The starting design is a 65-residue minibinder that lays its second and third helices across the strands and neighbouring helices of its target, 60S ribosomal protein L25.

Target: MDAYKVIVSPIASETAMKKVEDGNILVFQVDIKANKNQIKSAVKELYEVDVQYVHTLVRPNGTKKAYIRLTADHDALDVANRIGYI

Starting design: SEEELRAIYLGQIAESAQKFINKGYGDAIEDFRNPDFSKMSADDLKYTAEILRDAFAEYVAEANQ

Here is the predicted structure of the unmutated complex.
């Protein structure tokens, strides 16, 4: 699956931004059919970072949310700034 | 210790997952119910526990909209 089809959009809620700052964790809406390995590969390809783990859940509206912790070598805040987290 | 912290955070994850299950939302968190946590440090599990705790509150709020 194309990396730009896997990663749909950033999620810029207050709690998501705290996870960026405190946990080195990016929060995205991803394609509902995407698995954790596809999400990990897409993030590595698009943002040139290494991923420590991925967690996913399905929101009540049927969209998939992904929590992506980066390895300590990479700063999620830098990535968030590049992609336009508000 | 590392083992003691991991046990605490695993317990927190299990507690939050059970809240989802009790509400009938278990399918939404399939990833958290079938995880390979053996490779995760206490620090990783701390943030996993926080993710699931916050997610439950958000899920309930969104489901009520």
């Amino acid at each position: 699956m194309d990396a730009y089809k896997v990663i749909v959009s950033p999620i810029a809620s207050e709690t998501a931004m705290k996870k960026v700052e405190d946990g080195n964790i990016l929060v995205f809406q991803v394609d509902i059919k995407a698995n954790k390995n596809q999400i990990k590969s897409a993030v590595k390809e698009l943002y040139e970072v290494d991923v420590q783990y991925v967690h996913t859940l399905v929101r009540p509206n049927g969209t998939k949310k992904a929590y992506i912790r980066l390895t300590a070598d990479h700063d999620a805040l830098d990535v968030a700034n590049r992609i336009g987290y508000i | 210790s590392e083992e003691e912290l991991r046990a605490i955070y695993l317990g927190q994850i299990a507690e939050s997952a059970q809240k989802f299950i009790n509400k009938g939302y278990g399918d939404a968190i399939e990833d958290f119910r079938n995880p390979d946590f053996s490779k995760m440090s206490a620090d990783d599990l701390k943030y996993t526990a926080e993710i699931l705790r916050d997610a439950f509150a958000e899920y309930v709020a969104e489901a009520n909209q």

The binder's second helix meets target Lys36 and His55 through Val58, while its third runs from target Arg69 past Lys19 to Pro60. All structures and binding effects here are computed, not measured. Swaps are always in the binder, and the contact partners named are the target's.

## Trial 1: Position 37

Loop residue Phe37 only grazes target His55. What happens on swapping phenylalanine 37 to tyrosine?

Result: The modelled interaction gets stronger, and this becomes the running best. Tyr37 has no lasting target contact and binder Met40 leaves His55, so the contacts do not explain the gain.

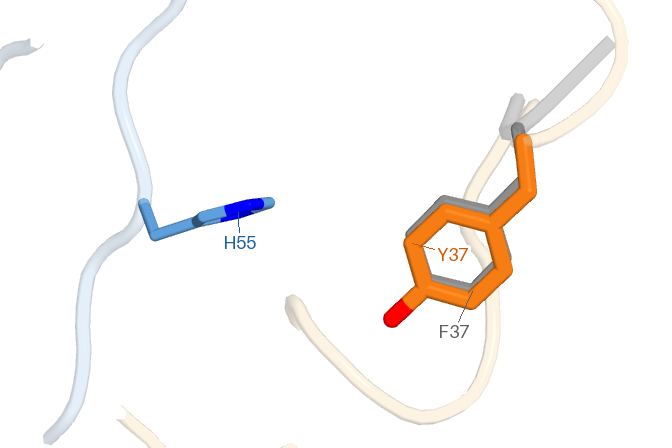
Phenylalanine 37 to tyrosine near target His55, with the old side chain gray, the new one orange and the target blue. Only one of the repeated predictions is pictured each time, with dashes for its possible hydrogen bonds; the text follows the consensus of the predictions, so the two can differ.

## Trial 2: Position 51

Ile51, in the third helix, rests against target Lys19 and Tyr67. How does isoleucine 51 to phenylalanine fare?

Result: This is expected to be a much weaker binder. The ring touches His55, Leu57 and Tyr67, and may crowd binder Asp31 and Phe32, which both lose contacts.

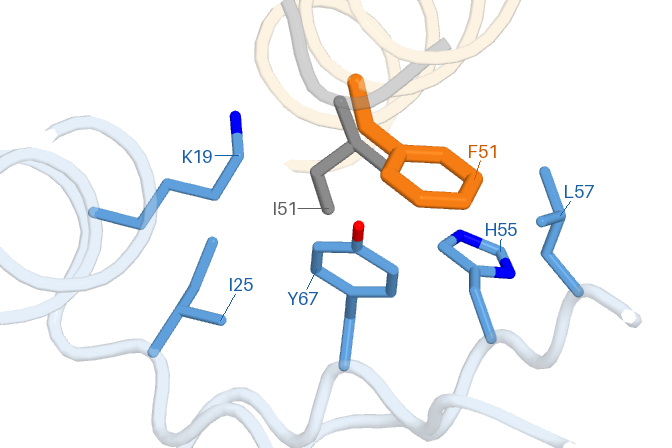
Isoleucine 51 to phenylalanine, with target Lys19, His55, Leu57 and Tyr67.

## Trial 3: Positions 55 and 63

In the third helix, Ala55 brushes target Leu57 and Tyr67, and Ala63 sits on Pro60. What about alanine 55 to arginine with alanine 63 to serine?

Result: The modelled interaction gets much weaker. Arg55 meets Leu57 but lies near positive Lys65, while Ser63 hardly reaches Pro60. Repulsion or lost packing could be responsible.

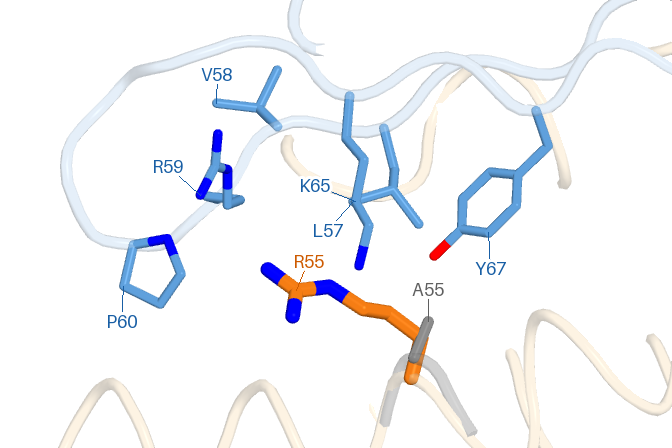
Alanine 55 to arginine, with target Leu57, Lys65 and Tyr67.

## Trial 4: Positions 59 and 62

Late in the third helix, Tyr59 leans on target Arg59 and Pro60, and Glu62 on Pro60. What follows from tyrosine 59 to tryptophan plus glutamate 62 to tyrosine?

Result: A weaker binder is expected. Both keep their partners, and Trp59 hydrogen-bonds to Val58's backbone, but binder Asp31 and Asp44 lose hydrogen bonds, perhaps because the added bulk shifts the fit.

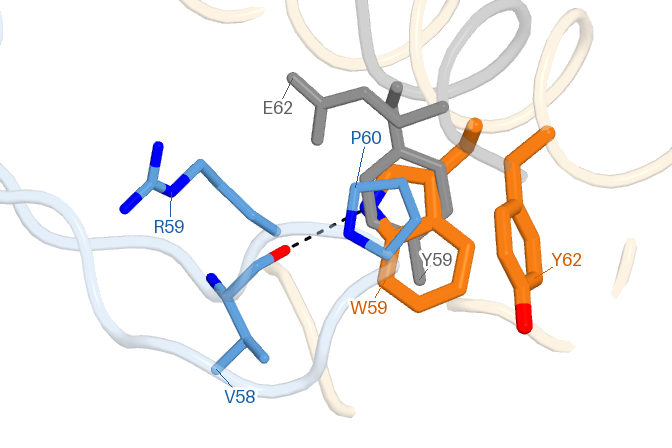
Tyrosine 59 to tryptophan and glutamate 62 to tyrosine, with target Val58, Arg59 and Pro60.

## Trial 5: Position 59

With Tyr59 against target Arg59 and Pro60, what does tyrosine 59 to tryptophan do alone?

Result: The modelled interaction gets much weaker. Trp59 keeps both partners and binder Ala28 gains packing against Val58, so the contacts leave the loss unexplained.

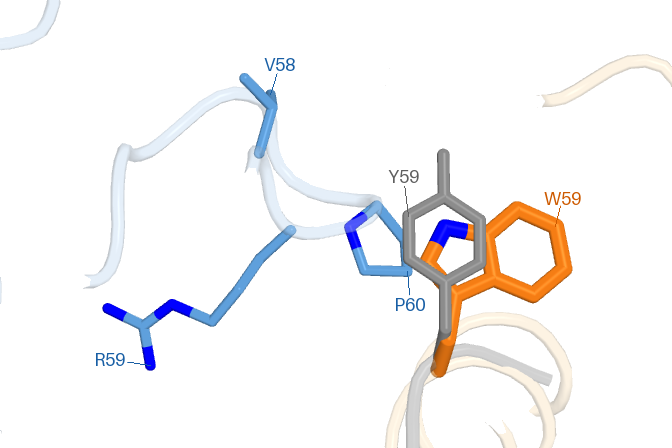
Tyrosine 59 to tryptophan, with target Arg59 and Pro60.

## Trial 6: Position 59

At that same contact with target Arg59 and Pro60, how does tyrosine 59 to histidine compare?

Result: The modelled interaction is about the same, and Tyr59 stays. Histidine touches both partners, suggesting a smaller ring suffices.

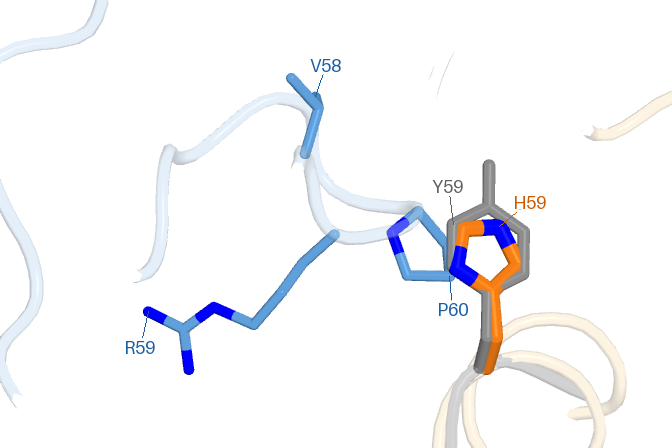
Tyrosine 59 to histidine, with target Arg59 and Pro60.

## Trial 7: Position 32

Phe32, in the second helix, lies against target His55 and Leu57. What comes of phenylalanine 32 to asparagine?

Result: The variant is expected to be a much weaker binder. Asn32 makes no stable contact, probably being too short and polar to replace the ring.

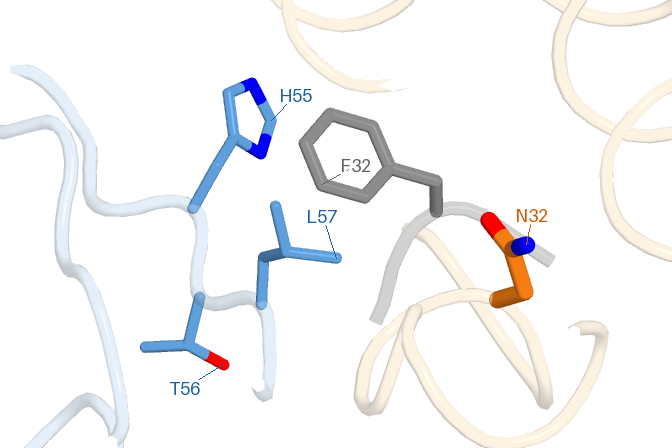
Phenylalanine 32 to asparagine, with target His55 and Leu57.

## Trial 8: Position 44

Early in the third helix, Asp44 hydrogen-bonds to target Gln52, holds Tyr53 through packing and a backbone hydrogen bond, and forms a salt bridge with Arg69. What about aspartate 44 to proline?

Result: The modelled interaction gets weaker. Only the Tyr53 packing survives, so the missing polar contacts are the likely cost.

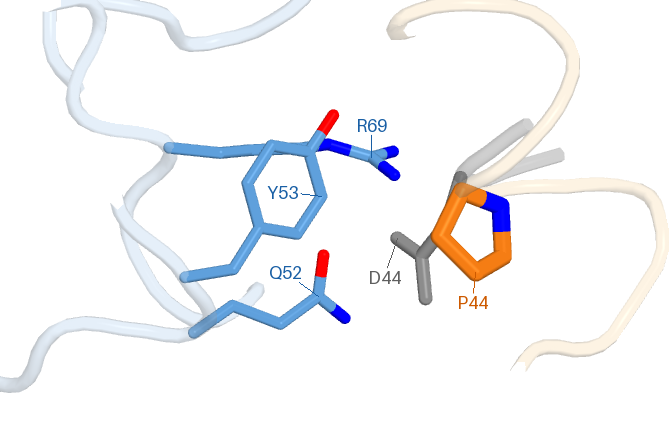
Aspartate 44 to proline, with target Gln52, Tyr53 and Arg69.

## Trial 9: Position 58

Glu58 hydrogen-bonds to target Thr15 and pairs with Lys65's positive charge. How does glutamate 58 to proline turn out?

Result: A much weaker binder is expected. Pro58 trades both links for contact with Pro60, and may also distort the third helix.

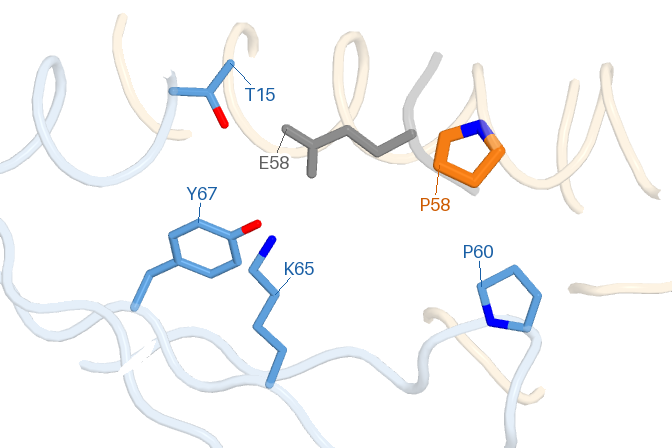
Glutamate 58 to proline, with target Thr15, Pro60 and Lys65.

## Trial 10: Position 31

From the second helix, Asp31 forms a salt bridge with target Lys36 and hydrogen-bonds to His55 and Thr56's backbone. What does aspartate 31 to lysine do?

Result: The modelled interaction gets much weaker. Lys31 makes only a backbone hydrogen bond to Lys36, presumably because a positive side chain cannot support the acid's network.

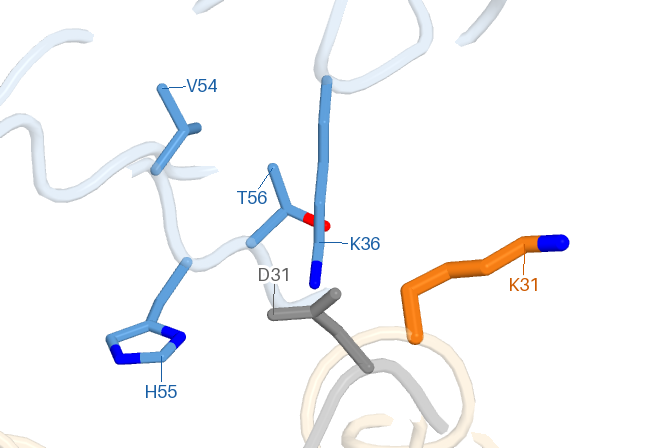
Aspartate 31 to lysine, with target Lys36, His55 and Thr56.

## Trial 11: Position 62

Glu62 rests on target Pro60. How does glutamate 62 to tyrosine fare alone?

Result: This is expected to be a weaker binder. Tyr62 still meets Pro60, and binder Glu50 gains a salt bridge with Lys19. Losses elsewhere, including binder Glu58's bond to Thr15, may outweigh that.

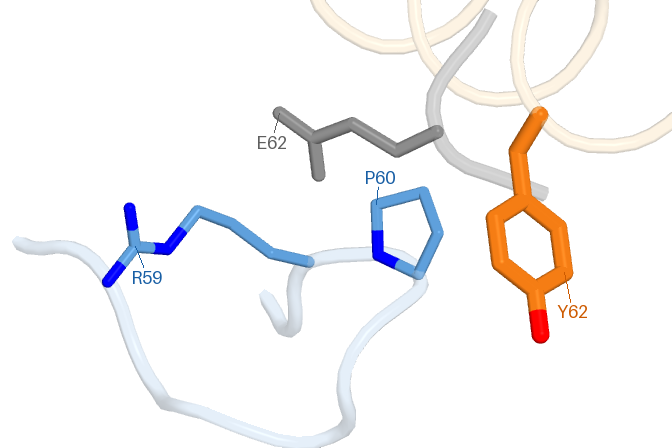
Glutamate 62 to tyrosine, with target Arg59 and Pro60.

## Trial 12: Positions 47 and 50

In the third helix, Tyr47 touches target Asp22, Gly23, Ile25 and Arg69 and hydrogen-bonds to Asp22's backbone, while Glu50 skims Lys19. What follows from tyrosine 47 to glutamine with glutamate 50 to isoleucine?

Result: The modelled interaction gets stronger, and both swaps join Tyr37 in the running best. Gln47 keeps Gly23 and Ile25, and Ile50 still only skims Lys19. Binder Ile51 gains Ile25, and binder Ile29 replaces Phe32 against target Leu57. This repacking may help, but neither swap can be credited alone.

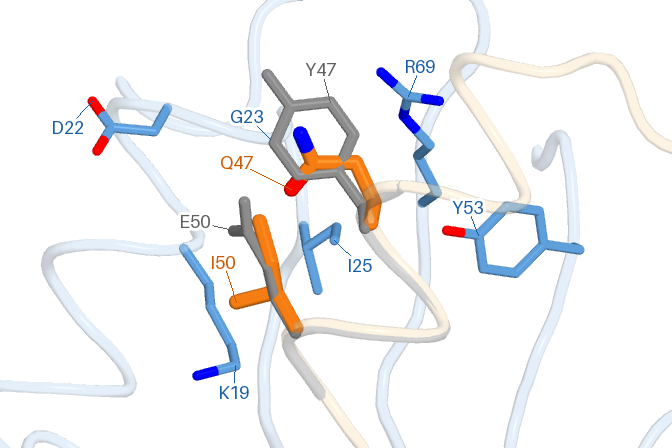
Tyrosine 47 to glutamine and glutamate 50 to isoleucine, with target Lys19, Asp22, Gly23 and Ile25.

## Trial 13: Position 58

Glu58 links to target Thr15 and Lys65. What happens with glutamate 58 to aspartate?

Result: The modelled interaction is essentially unchanged, and Glu58 stays. Asp58 loses Thr15 but keeps the Lys65 salt bridge, suggesting the charge matters more.

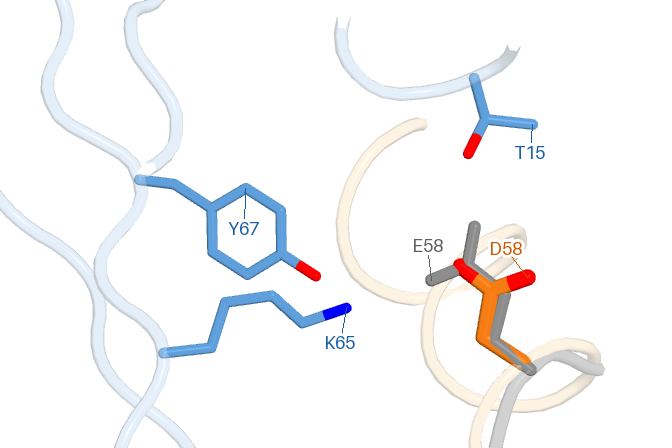
Glutamate 58 to aspartate, with target Thr15 and Lys65.

## Trial 14: Position 32

Phe32 now rests only on target His55. What does phenylalanine 32 to asparagine do in this setting?

Result: Again, a much weaker binder is expected. Asn32 scarcely reaches the target, and binder Asp31 loses its Lys36 salt bridge and His55 hydrogen bond. The ring may also steady its neighbour.

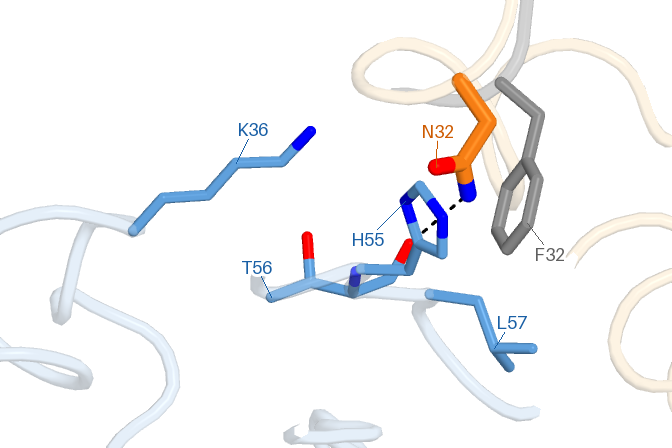
Phenylalanine 32 to asparagine, with target Lys36, His55 and Thr56.

## Trial 15: Position 44

Asp44 engages target Gln52, Tyr53 and Arg69. How does aspartate 44 to leucine compare?

Result: The modelled interaction gets much weaker. Leucine touches the same residues without the hydrogen bond or salt bridge, so filling the space appears insufficient.

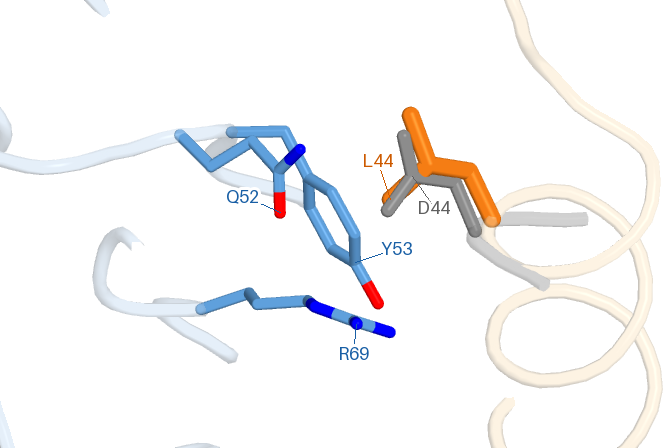
Aspartate 44 to leucine, with target Gln52, Tyr53 and Arg69.

## Trial 16: Position 62

Glu62 lies against target Pro60. What comes of glutamate 62 to alanine?

Result: The design is expected to be a much weaker binder. Ala62 keeps Pro60, but binder Ile29 and Ile51 lose packing and, as with tyrosine here, binder Glu58 loses Thr15. The effect may be indirect.

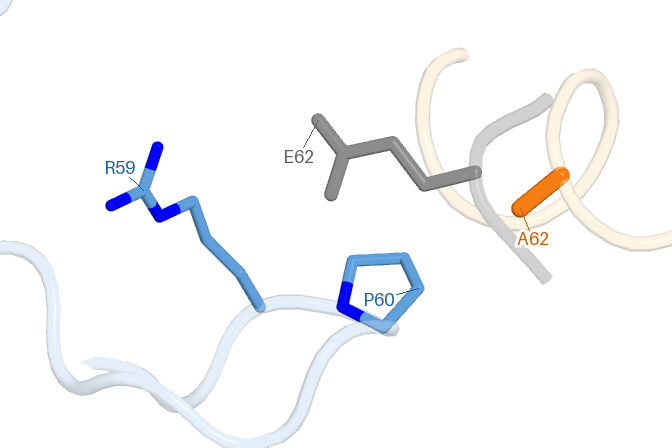
Glutamate 62 to alanine, with target Arg59 and Pro60.

## Trial 17: Positions 28 and 43

Ala28, in the second helix, bonds backbone to backbone with target Val58, while Asp43, in the third, pairs with Arg69. What about alanine 28 to leucine plus aspartate 43 to threonine?

Result: The modelled interaction gets much weaker. Leu28 keeps the bond and adds packing against Val58 and Pro60, while Thr43 hardly meets Arg69. Either the added bulk or the lost salt bridge could be the cause.

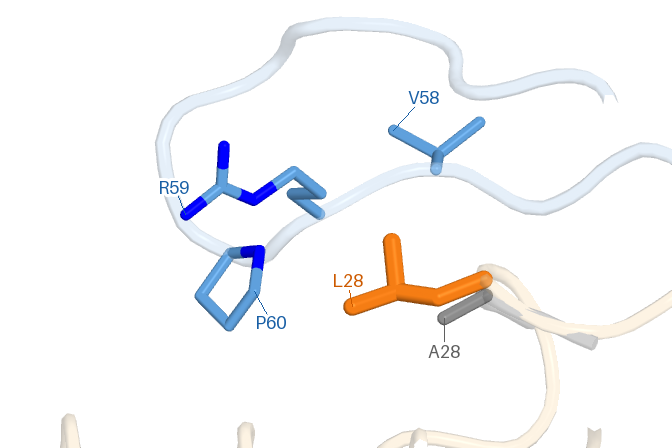
Alanine 28 to leucine, with target Val58 and Pro60.

## Trial 18: Position 35

Loop residue Pro35 has no consistent target contact. What does proline 35 to threonine do?

Result: This is expected to be a stronger binder and becomes the running best. Thr35 and binder Asp31 now pack against His55, binder Gln47 reaches Arg69, and binder Thr48 hydrogen-bonds to Tyr53. Without proline's rigid ring, the loop may settle closer.

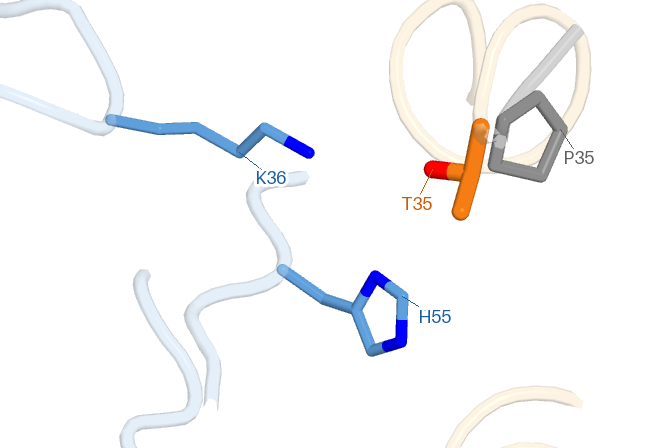
Proline 35 to threonine, with target Lys36 and His55.

## Trial 19: Positions 31 and 44

Asp31 contacts target Lys36, His55 and Thr56, and Asp44 contacts Gln52, Tyr53 and Arg69. How does aspartate 31 to leucine with aspartate 44 to histidine fare?

Result: The modelled interaction gets much weaker. Leu31 merely brushes Thr56, while His44 touches Tyr53 and hydrogen-bonds to His55. Losing the salt bridges probably hurts, though the swaps' effects cannot be separated.

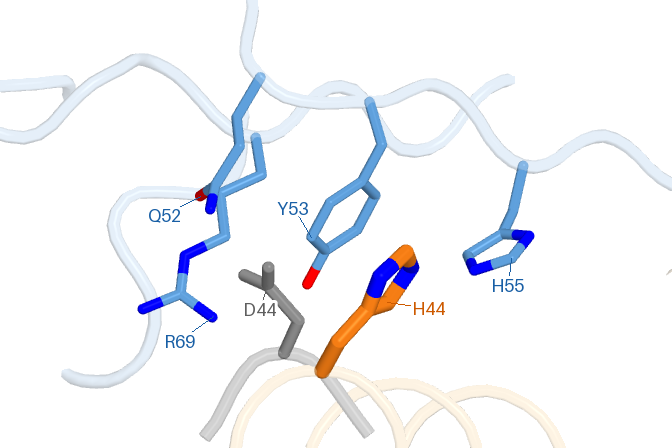
Aspartate 44 to histidine, with target Gln52, Tyr53, His55 and Arg69.

## The overall best

The design from trial 18 carries Thr35, Tyr37, Gln47 and Ile50. It is expected to be a much stronger binder than the start, and its interface is predicted with confidence.

Final design: SEEELRAIYLGQIAESAQKFINKGYGDAIEDFRNTDYSKMSADDLKQTAIILRDAFAEYVAEANQ

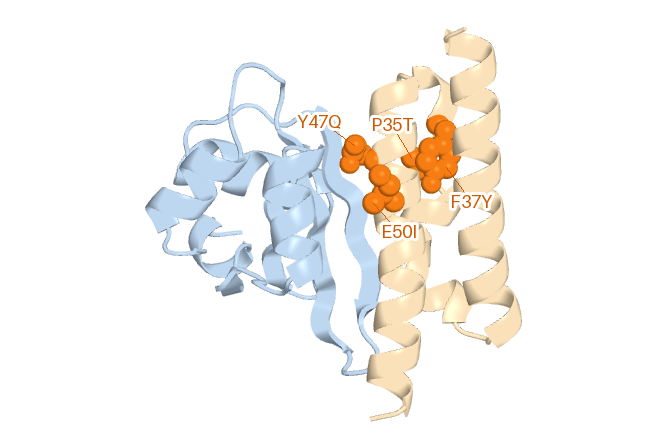
The final complex, with the target pale blue, the binder pale orange and side chains that differ from the start as orange spheres.

## What this target wants

The predictions favor acids facing the target's positive charges: binder Asp31 at Lys36, Asp44 at Arg69, and either glutamate or aspartate at position 58 for Lys65. Binder Asp43 and Asp54 add salt bridges to Arg69 and Lys19, though neither is tested alone.

For packing, they favor binder Phe32 and Thr35 around target His55, isoleucine at 51, and tyrosine or histidine at 59. Binder Tyr37, Glu62 and the pairing of Gln47 with Ile50 are also preferred, for less clear reasons.

They disfavor removing the acids at binder positions 31, 44 and 62, replacing the ring at 32 with a small polar group, proline at 58, and extra bulk at 51 or 59, even where the larger side chain keeps or adds contacts.